The starting design was a nanobody modelled against a nucleotidyltransferase domain-containing protein from Streptomyces.

Target: MITPDGARLVREHTVYSCVMGSRAFGLATAGSDTDRRGVFLAPTPLFWGFTKPPSHVEGPAEEQFSWELERFCELALRANPNVLECLHSPLVERIDATGRELVALRSAFLSRS

Starting binder: DVQLVESGGGLVQPGGSLRLSCAASGRTSSIYYVGWFRQAPGKAREFVVAIYNDDRTVDAVSLEGRFTISRDNAKNTVYLQINSLRPEDTAVYYCASSTKEPTAPVRRPREYDYWGQGTLVTVSS

Predicted structure:
């Protein structure tokens, strides 16, 4: 089994993706950047592979950054502001059932902070 | 509590190659990633390439793979190999590092807490 590269992980396995610059876009101009943040869940290794998925992936878009799901949750439990802001974005571009469960947990992450 | 010193800059001809060094000292075991940036006269500082502590790399797509980063952990030194040099590569080259886990693309200068003084590369036609 071939471990997917980072771009493939983001393309195929993103459970949640949002635009972070969206909070500032009420004031944005034509030249404003678009910061994308996502969460991916790497496929469970079938019994043939032992490669650990990366904790994060940059790209494929230039200002795009995505966390692996377990790492994302660890950072959220530590009240990391970048991760918590990501969960509250008003501009969600992609979300599946796992992503909806993640968003449903956002108040629990805040109560720990 | 991390110090970075670049070296290896100089005058080169177009089409040539050059290797820059970034020697780190201080709390080097805490470094998560090292990046190279450059600044041409009158231009904004530009991301070139970075390397994480697990050896994954990120490079600027616009530089067409001409810039290769590598690391020698025994010497606490990161290298930038520049190939097929062009006059537009003339700039002061800076290395930078962070002791914080990344939560944003490492191409952003604000993700780096420690910076070297820079080394000048001049490509004359």
């Amino acid at each position: 089994m071939i471990t997917p590269d980072g771009a493939r992980l983001v393309r195929e396995h993103t459970v949640y993706s949002c635009v972070m610059g969206s909070r500032a876009f009420g004031l944005a101009t034509a030249g404003s950047d678009t910061d994308r943040r996502g969460v991916f869940l790497a496929p469970t290794p079938l019994f043939w592979g032992f490669t650990k998925p990366p904790s994060h992936v940059e790209g494929p878009a230039e200002e795009q950054f995505s966390w692996e799901l377990e790492r994302f949750c660890e950072l959220a439990l530590r009240a990391n502001p970048n991760v918590l802001e990501c969960l509250h974005s008003p501009l969600v571009e992609r979300i599946d059932a796992t992503g909806r469960e993640l968003v449903a947990l956002r108040s629990a992450f805040l109560s720990r902070s | 509590d991390v110090q970075l010193v670049e070296s290896g800059g100089g005058l080169v001809q177009p089409g040539g190659s050059l290797r820059l060094s970034c020697a780190a000292s201080g709390r080097t075991s805490s470094i998560y990633y090292v990046g190279w940036f450059r600044q041409a006269p009158g231009k904004a500082r530009e991301f070139v390439v970075a390397i994480y502590n697990d050896d994954r790399t990120v490079d600027a797509v616009s530089l067409e793979g001409r810039f290769t980063i590598s690391r020698d952990n025994a010497k606490n030194t990161v290298y930038l190999q520049i190939n097929s040099l062009r006059p537009e590569d003339t700039a002061v080259y800076y290395c930078a590092s962070s002791t914080k886990e990344p939560t944003a693309p490492v191409r952003r200068p604000r993700e780096y807490d420690y910076w070297g003084q820079g080394t000048l590369v001049t490509v004359s036609s």

Numbering is sequential along each chain, not by an antibody scheme. The binder's CDR2 lay against the target strand carrying H56 and E58. Its CDR3 covered target F65, W67 and N82 and formed salt bridges with target R71, D35, E62 and E63.

All structures and binding effects here were computed, and none was tested experimentally. Each variant was built by editing the parent, the best binder up to that point.

## Variant 1: T99S, T103Y, V106S

In CDR3, T99 had no steady contact, T103 touched target W67 and N82, and V106 hydrogen-bonded through its backbone to target E58. When T99S, T103Y and V106S were introduced, the predicted complex was tighter, and this became the parent. Y103 kept the packing, lost a hydrogen bond to target N82 and gained a backbone bond to target R37. S106 added a hydrogen bond to target E58, plausibly helping because a hydroxyl suits a carboxylate.

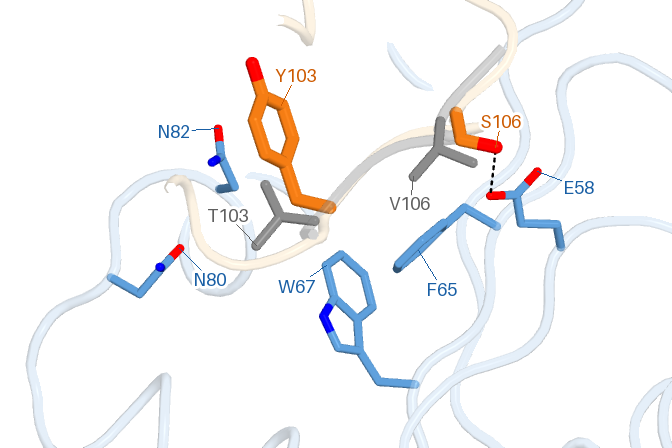
T103Y and V106S near target E58, W67 and N82, with old side chains gray, new ones orange and target residues blue. Each close-up shows one of several predicted models, with close polar atoms joined by dashes; the description keeps to bonds found in a majority of the models.

## Variant 2: Y52N, R56L, Y103F

In CDR2, Y52 touched target H56 and E58, and R56 touched target P54 and H56. Y103 lay against target W67 and N82. In the Y52N, R56L, Y103F variant, predicted binding was far weaker than in the parent. No reliable pose emerged, perhaps because CDR2 lost its hydrogen bonds to the strand.

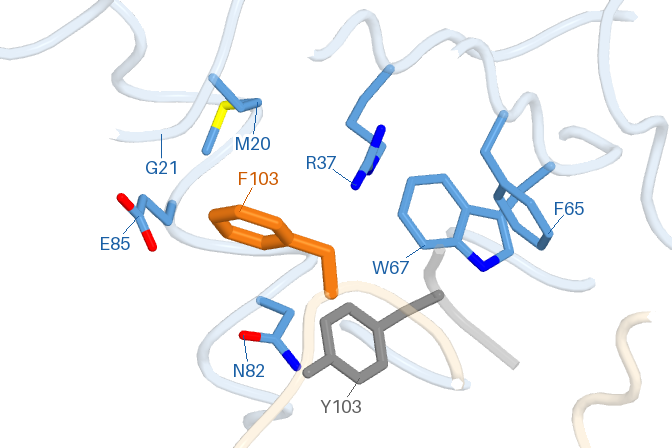
Y103F near target R37, W67 and N82.

## Variant 3: E101G, Y103N

Binder E101 paired with target R71 and rested on L75 of the same helix, while Y103 covered target W67 and N82. With E101G and Y103N, the modelled complex seemed more loosely bound. G101 lost its partners and N103 kept only target N82, so both lost charge pairing and lost packing probably mattered.

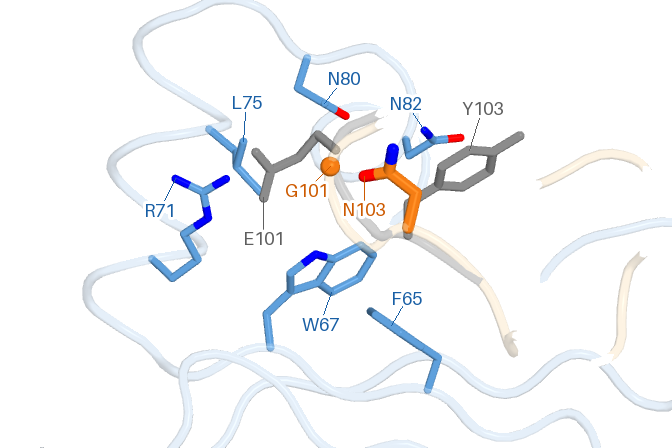
E101G and Y103N near target W67, R71, L75 and N82.

## Variant 4: D59G, P105T

Binder D59 had no steady contact, and P105 rested on target E63. D59G and P105T on the binder sent predicted binding down. T105 still touched target E63, but binder R107 lost its salt bridge to target E62. Proline's restricted backbone may have held the loop in place.

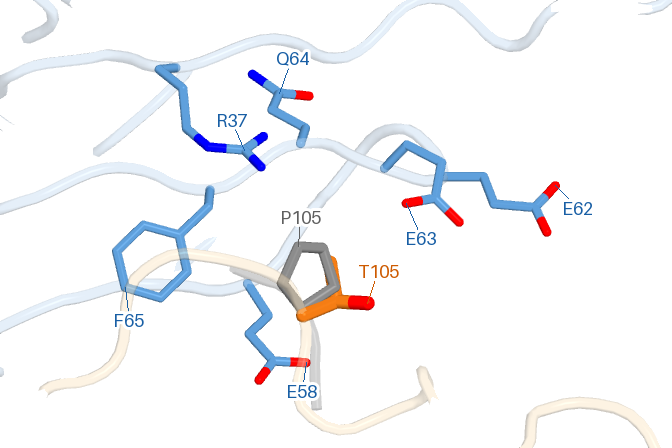
P105T near target E62, E63 and F65.

## Variant 5: P102R, R110W

Binder P102 sat against target H56 and F65, with a backbone bond to target W67; R110 had no steady partner. The computed verdict on P102R with R110W was strongly detrimental. The model found no dependable pose, possibly because a long, charged arginine fitted poorly against the target's rings.

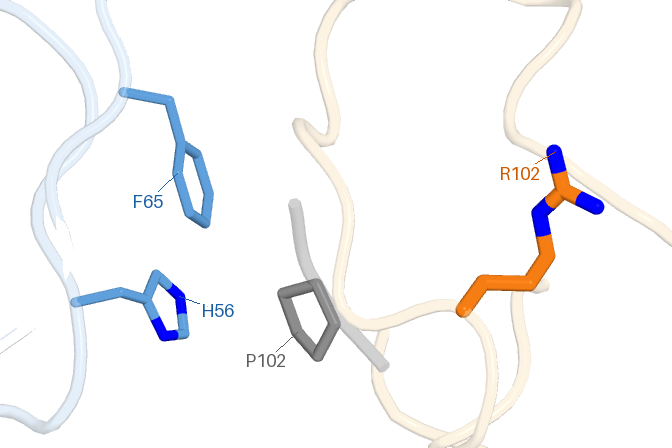
P102R, laid onto the parent's pose, near target H56 and F65.

## Variant 6: P102M, Y103F, P105T

Binder P102 lay on target H56 and F65, Y103 on target W67 and N82, and P105 on target E63. When P102M, Y103F and P105T were introduced, the predicted complex was weaker. M102 additionally reached target E58 and F103 reached target N80, but both lost target W67. Extra reach apparently did not offset replacing the prolines and the tyrosine.

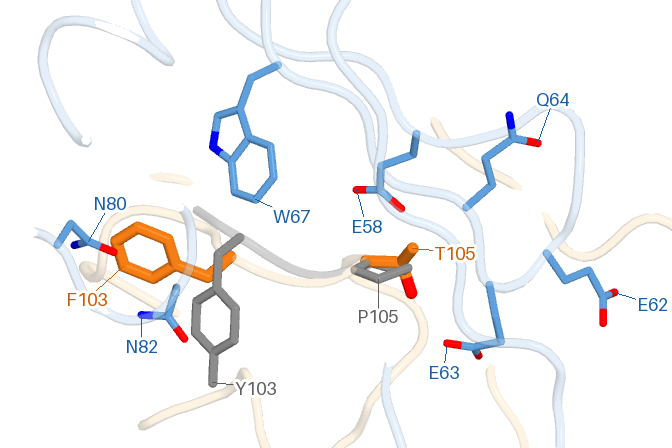
Y103F and P105T near target E63, W67, N80 and N82.

## Variant 7: R56Y, A104G, R108T

Binder R56 touched target P54 and H56, and A104 only grazed the target. R108 paired with target D35 and E63, close to the like-charged target R37. In the R56Y, A104G, R108T variant, predicted binding was about as strong as in the parent, which was kept. Y56 spread over target P54, H56 and V57 and hydrogen-bonded to the target's E58 backbone, while T108 lost its salt bridges. Gain and loss may have cancelled.

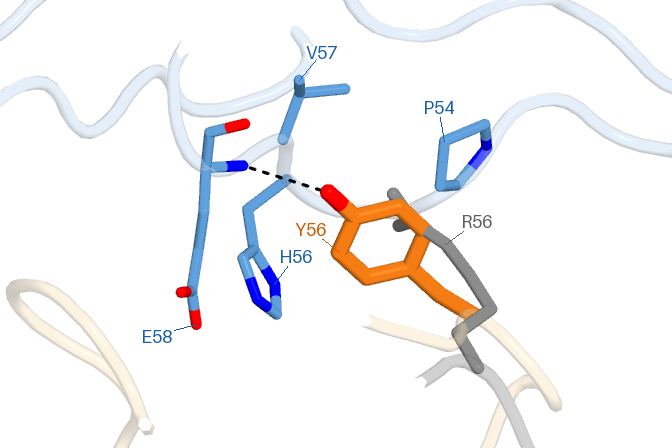
R56Y near target P54, H56, V57 and E58.

## Variant 8: D59T, Y103P, R107Y

Binder D59 had no steady partner, Y103 made a backbone bond to target R37, and R107 paired with target E62 and E63. With D59T, Y103P and R107Y, the modelled complex seemed far more loosely bound. Its pose was uncertain. Proline may have distorted the loop, and tyrosine could not replace arginine's charge.

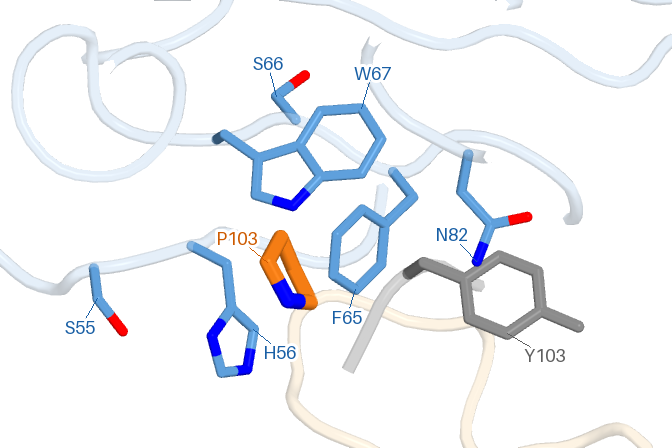
Y103P, laid onto the parent's pose, near target F65, W67 and N82.

## Variant 9: P105S, R108T

Binder P105 rested on target E63, and R108 paired with target D35 and E63. P105S and R108T sent predicted binding sharply down. Both new residues only brushed the target, and binder R107 lost its salt bridge to target E62. The loop had probably lost much of its hold on this acidic patch.

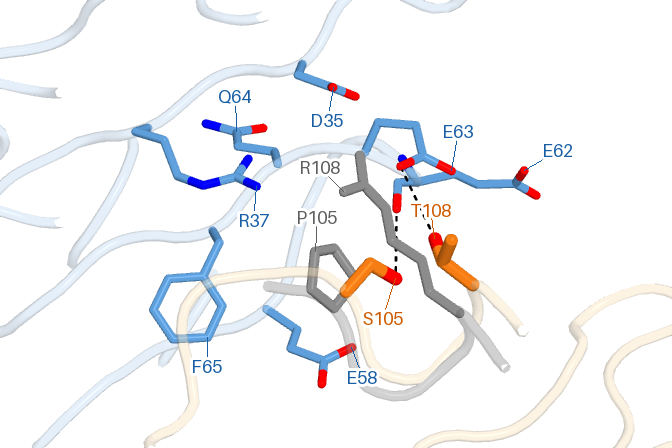
P105S and R108T near target D35, E62 and E63.

## Variant 10: R56T, V58R

Binder R56 touched target P54 and the target's H56 backbone, and binder V58 leaned on target E58. The computed verdict on R56T with V58R was detrimental. R58 gained a salt bridge to target E58, but the short T56 hardly reached the target. The new charge pair apparently did not compensate.

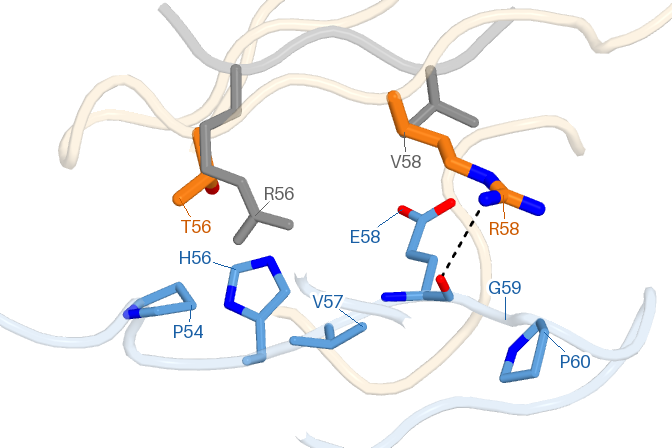
R56T and V58R near target P54, H56 and E58.

## Variant 11: K100S, E111N

Neither K100 nor E111, both in CDR3, touched the target steadily. When K100S and E111N were introduced, the predicted complex was tighter, and this became the parent. The new residues made no steady contact either, so contacts do not explain the gain.

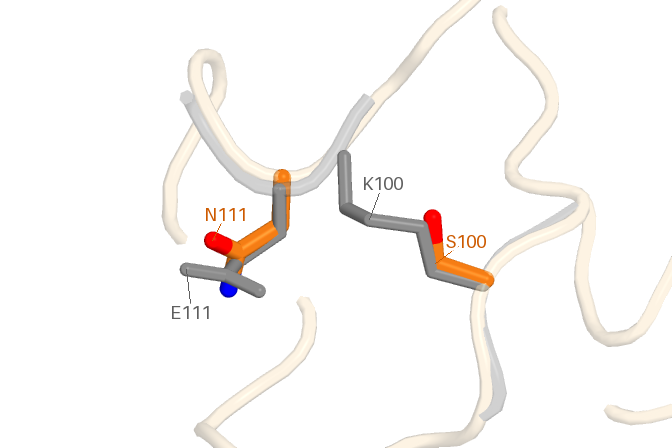
K100S and E111N, with no target residue close enough to draw.

## Variant 12: Y103D, P105G, R108T

Binder Y103 touched target R37 and N82, P105 lay on target E63 and F65, and R108 paired with target D35 and E63. In the Y103D, P105G, R108T variant, predicted binding was far weaker than in the parent. D103 hydrogen-bonded to target N80 and N82, but the pose shifted and binder P102 left target F65. Losing a ring, a rigid residue and a charge together probably unseated the loop.

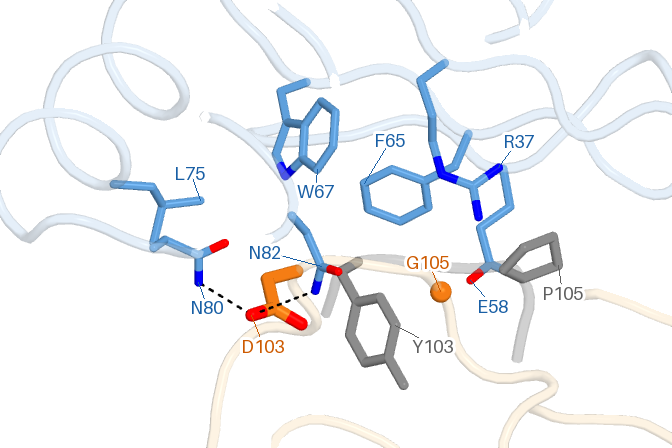
Y103D and P105G near target F65, N80 and N82.

## Variant 13: R56F, Y103D, A104S

Binder R56 hydrogen-bonded to target H56, Y103 touched target R37 and N82, and A104 made only glancing contact. With R56F, Y103D and A104S, the modelled complex seemed more loosely bound. D103 kept those partners, but F56 had no steady contact. A ring without a hydrogen-bonding group may be insufficient there.

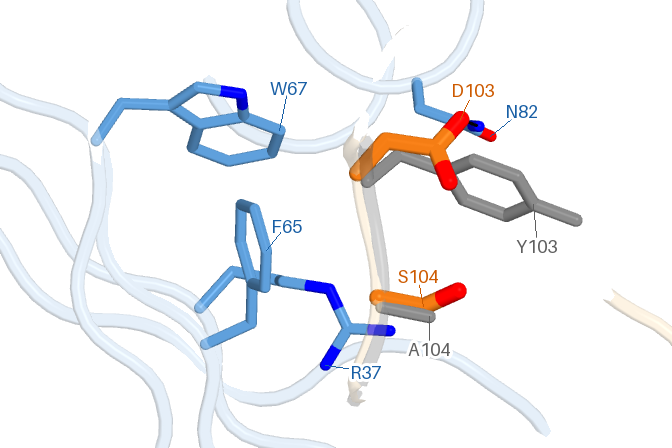
Y103D and A104S near target R37, F65 and N82.

## Variant 14: E101R, P102S, P105A

Binder E101 paired with target R71, and P102 and P105 both touched target F65. E101R, P102S and P105A sent predicted binding steeply down. No trustworthy pose remained. Likely causes were repulsion from target R71 and a loop loosened by losing these prolines.

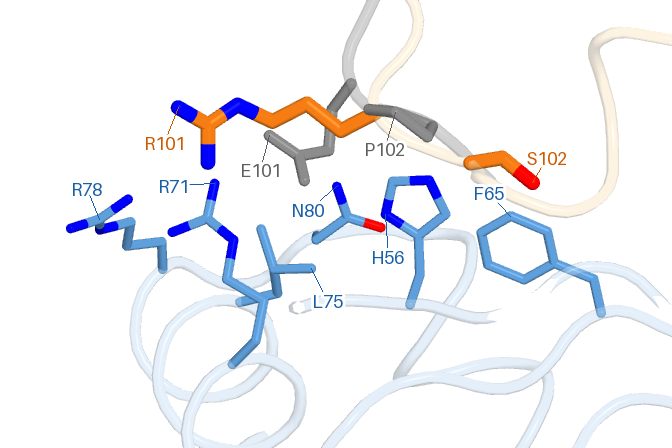
E101R and P102S, laid onto the parent's pose, near target H56, F65 and R71.

## Variant 15: P102A, Y103N, R107S

Binder P102 lay on target H56 and F65, Y103 lay on target N82, and R107 paired with target E62. The computed verdict on P102A, Y103N and R107S was strongly detrimental. The binder could not be placed reliably, perhaps because the smaller side chains gave up packing and charge together.

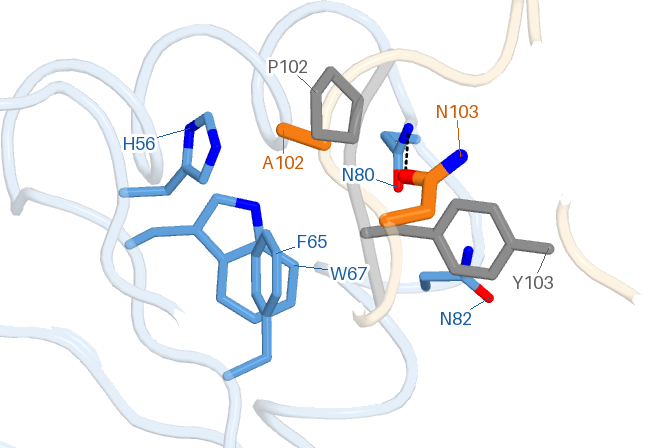
P102A and Y103N near target H56, F65 and N82.

## Variant 16: R56Y, P109E, R110N

Binder R56 hydrogen-bonded to target H56, while P109 and R110 had no steady partners. When R56Y, P109E and R110N were introduced, the predicted complex was tighter, and this became the parent. Y56 repeated its contacts from variant 7, and binder D54 again bonded to the target's S55 backbone. E109 and N110 made no steady contact. The tyrosine plausibly helped, now with binder R108 intact, though it was never tested alone.

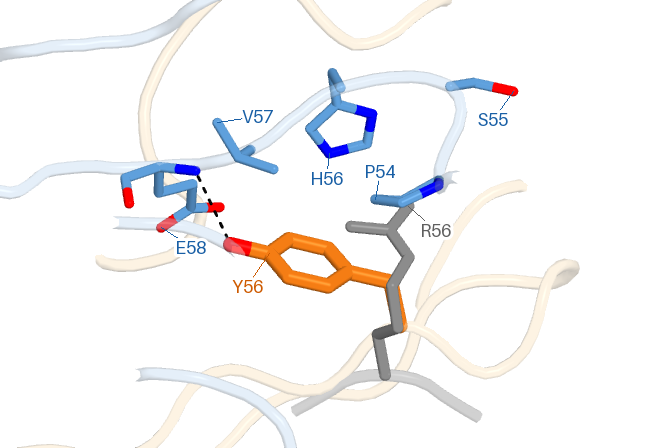
R56Y near target P54, S55, H56, V57 and E58.

## Variant 17: Y56H, P105G

Binder Y56 lay along the target from P54 to E58, and P105 rested on target E63 and F65. In the Y56H, P105G variant, predicted binding was far weaker than in the parent. No pose was dependable. Histidine may have been too short to reach the target's E58 backbone, and glycine too flexible.

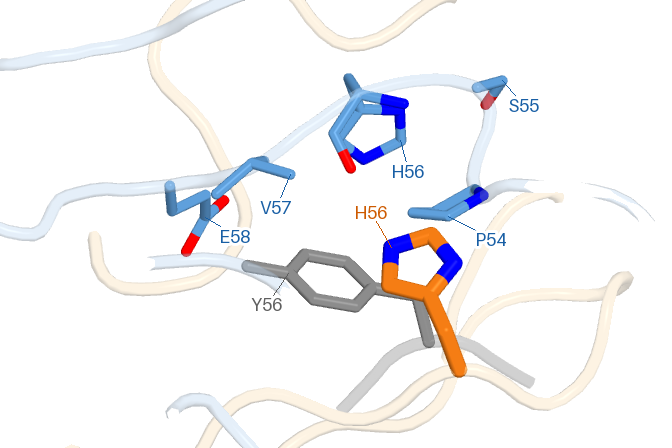
Y56H near target P54, H56, V57 and E58.

## Variant 18: Y103T, A104G

Binder Y103 touched target R37 and N82, and A104 skimmed the surface. With Y103T and A104G, the modelled complex seemed more loosely bound. T103 kept those partners and added target W67, while binder D54 lost its bond to target S55. The local contacts do not readily explain the decline.

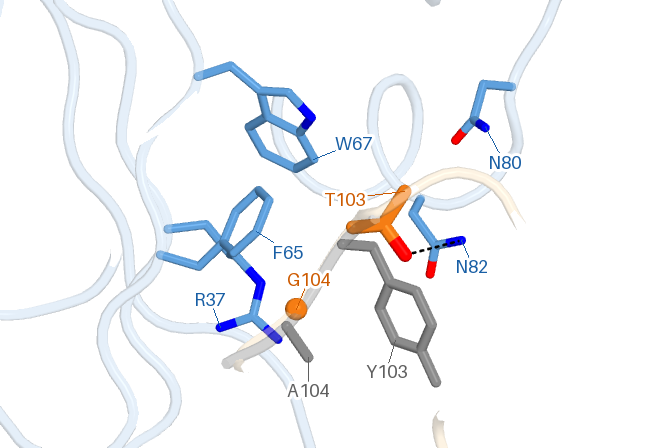
Y103T and A104G near target R37, W67 and N82.

## What the predictions favor

Variant 16 was the best design, with a confidently modelled interface and far stronger predicted binding than the start. It carried R56Y, T99S, K100S, T103Y, V106S, P109E, R110N and E111N.

Final binder: DVQLVESGGGLVQPGGSLRLSCAASGRTSSIYYVGWFRQAPGKAREFVVAIYNDDYTVDAVSLEGRFTISRDNAKNTVYLQINSLRPEDTAVYYCASSSSEPYAPSRRENNYDYWGQGTLVTVSS

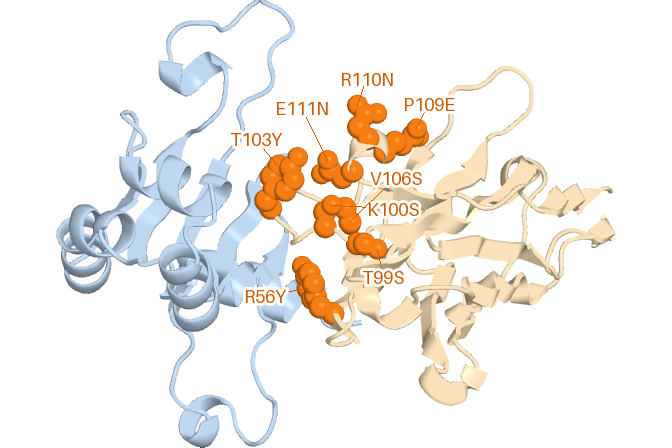
The final complex, target pale blue and binder pale orange, with side chains that differ from the start as orange spheres.

Edits always came in groups, so preferences at single positions remained inferences. Along the target's P54 to E58 stretch, the predictions favored tyrosines at binder positions 52 and 56, combining packing with hydrogen bonding, and a small hydroxyl at binder 106 for target E58. In CDR3 they favored prolines at 102 and 105 against target F65, and tyrosine at 103 beside target N82. They also favored matched charges: an acid at binder 101 for target R71, and arginines at binder 107 and 108 for target D35, E62 and E63.

The changes to avoid were replacing either proline, shrinking binder residue 56 or 103, and removing or reversing those charges. A new hydrogen bond or salt bridge did not rescue the predicted binding of variants that gave up these features.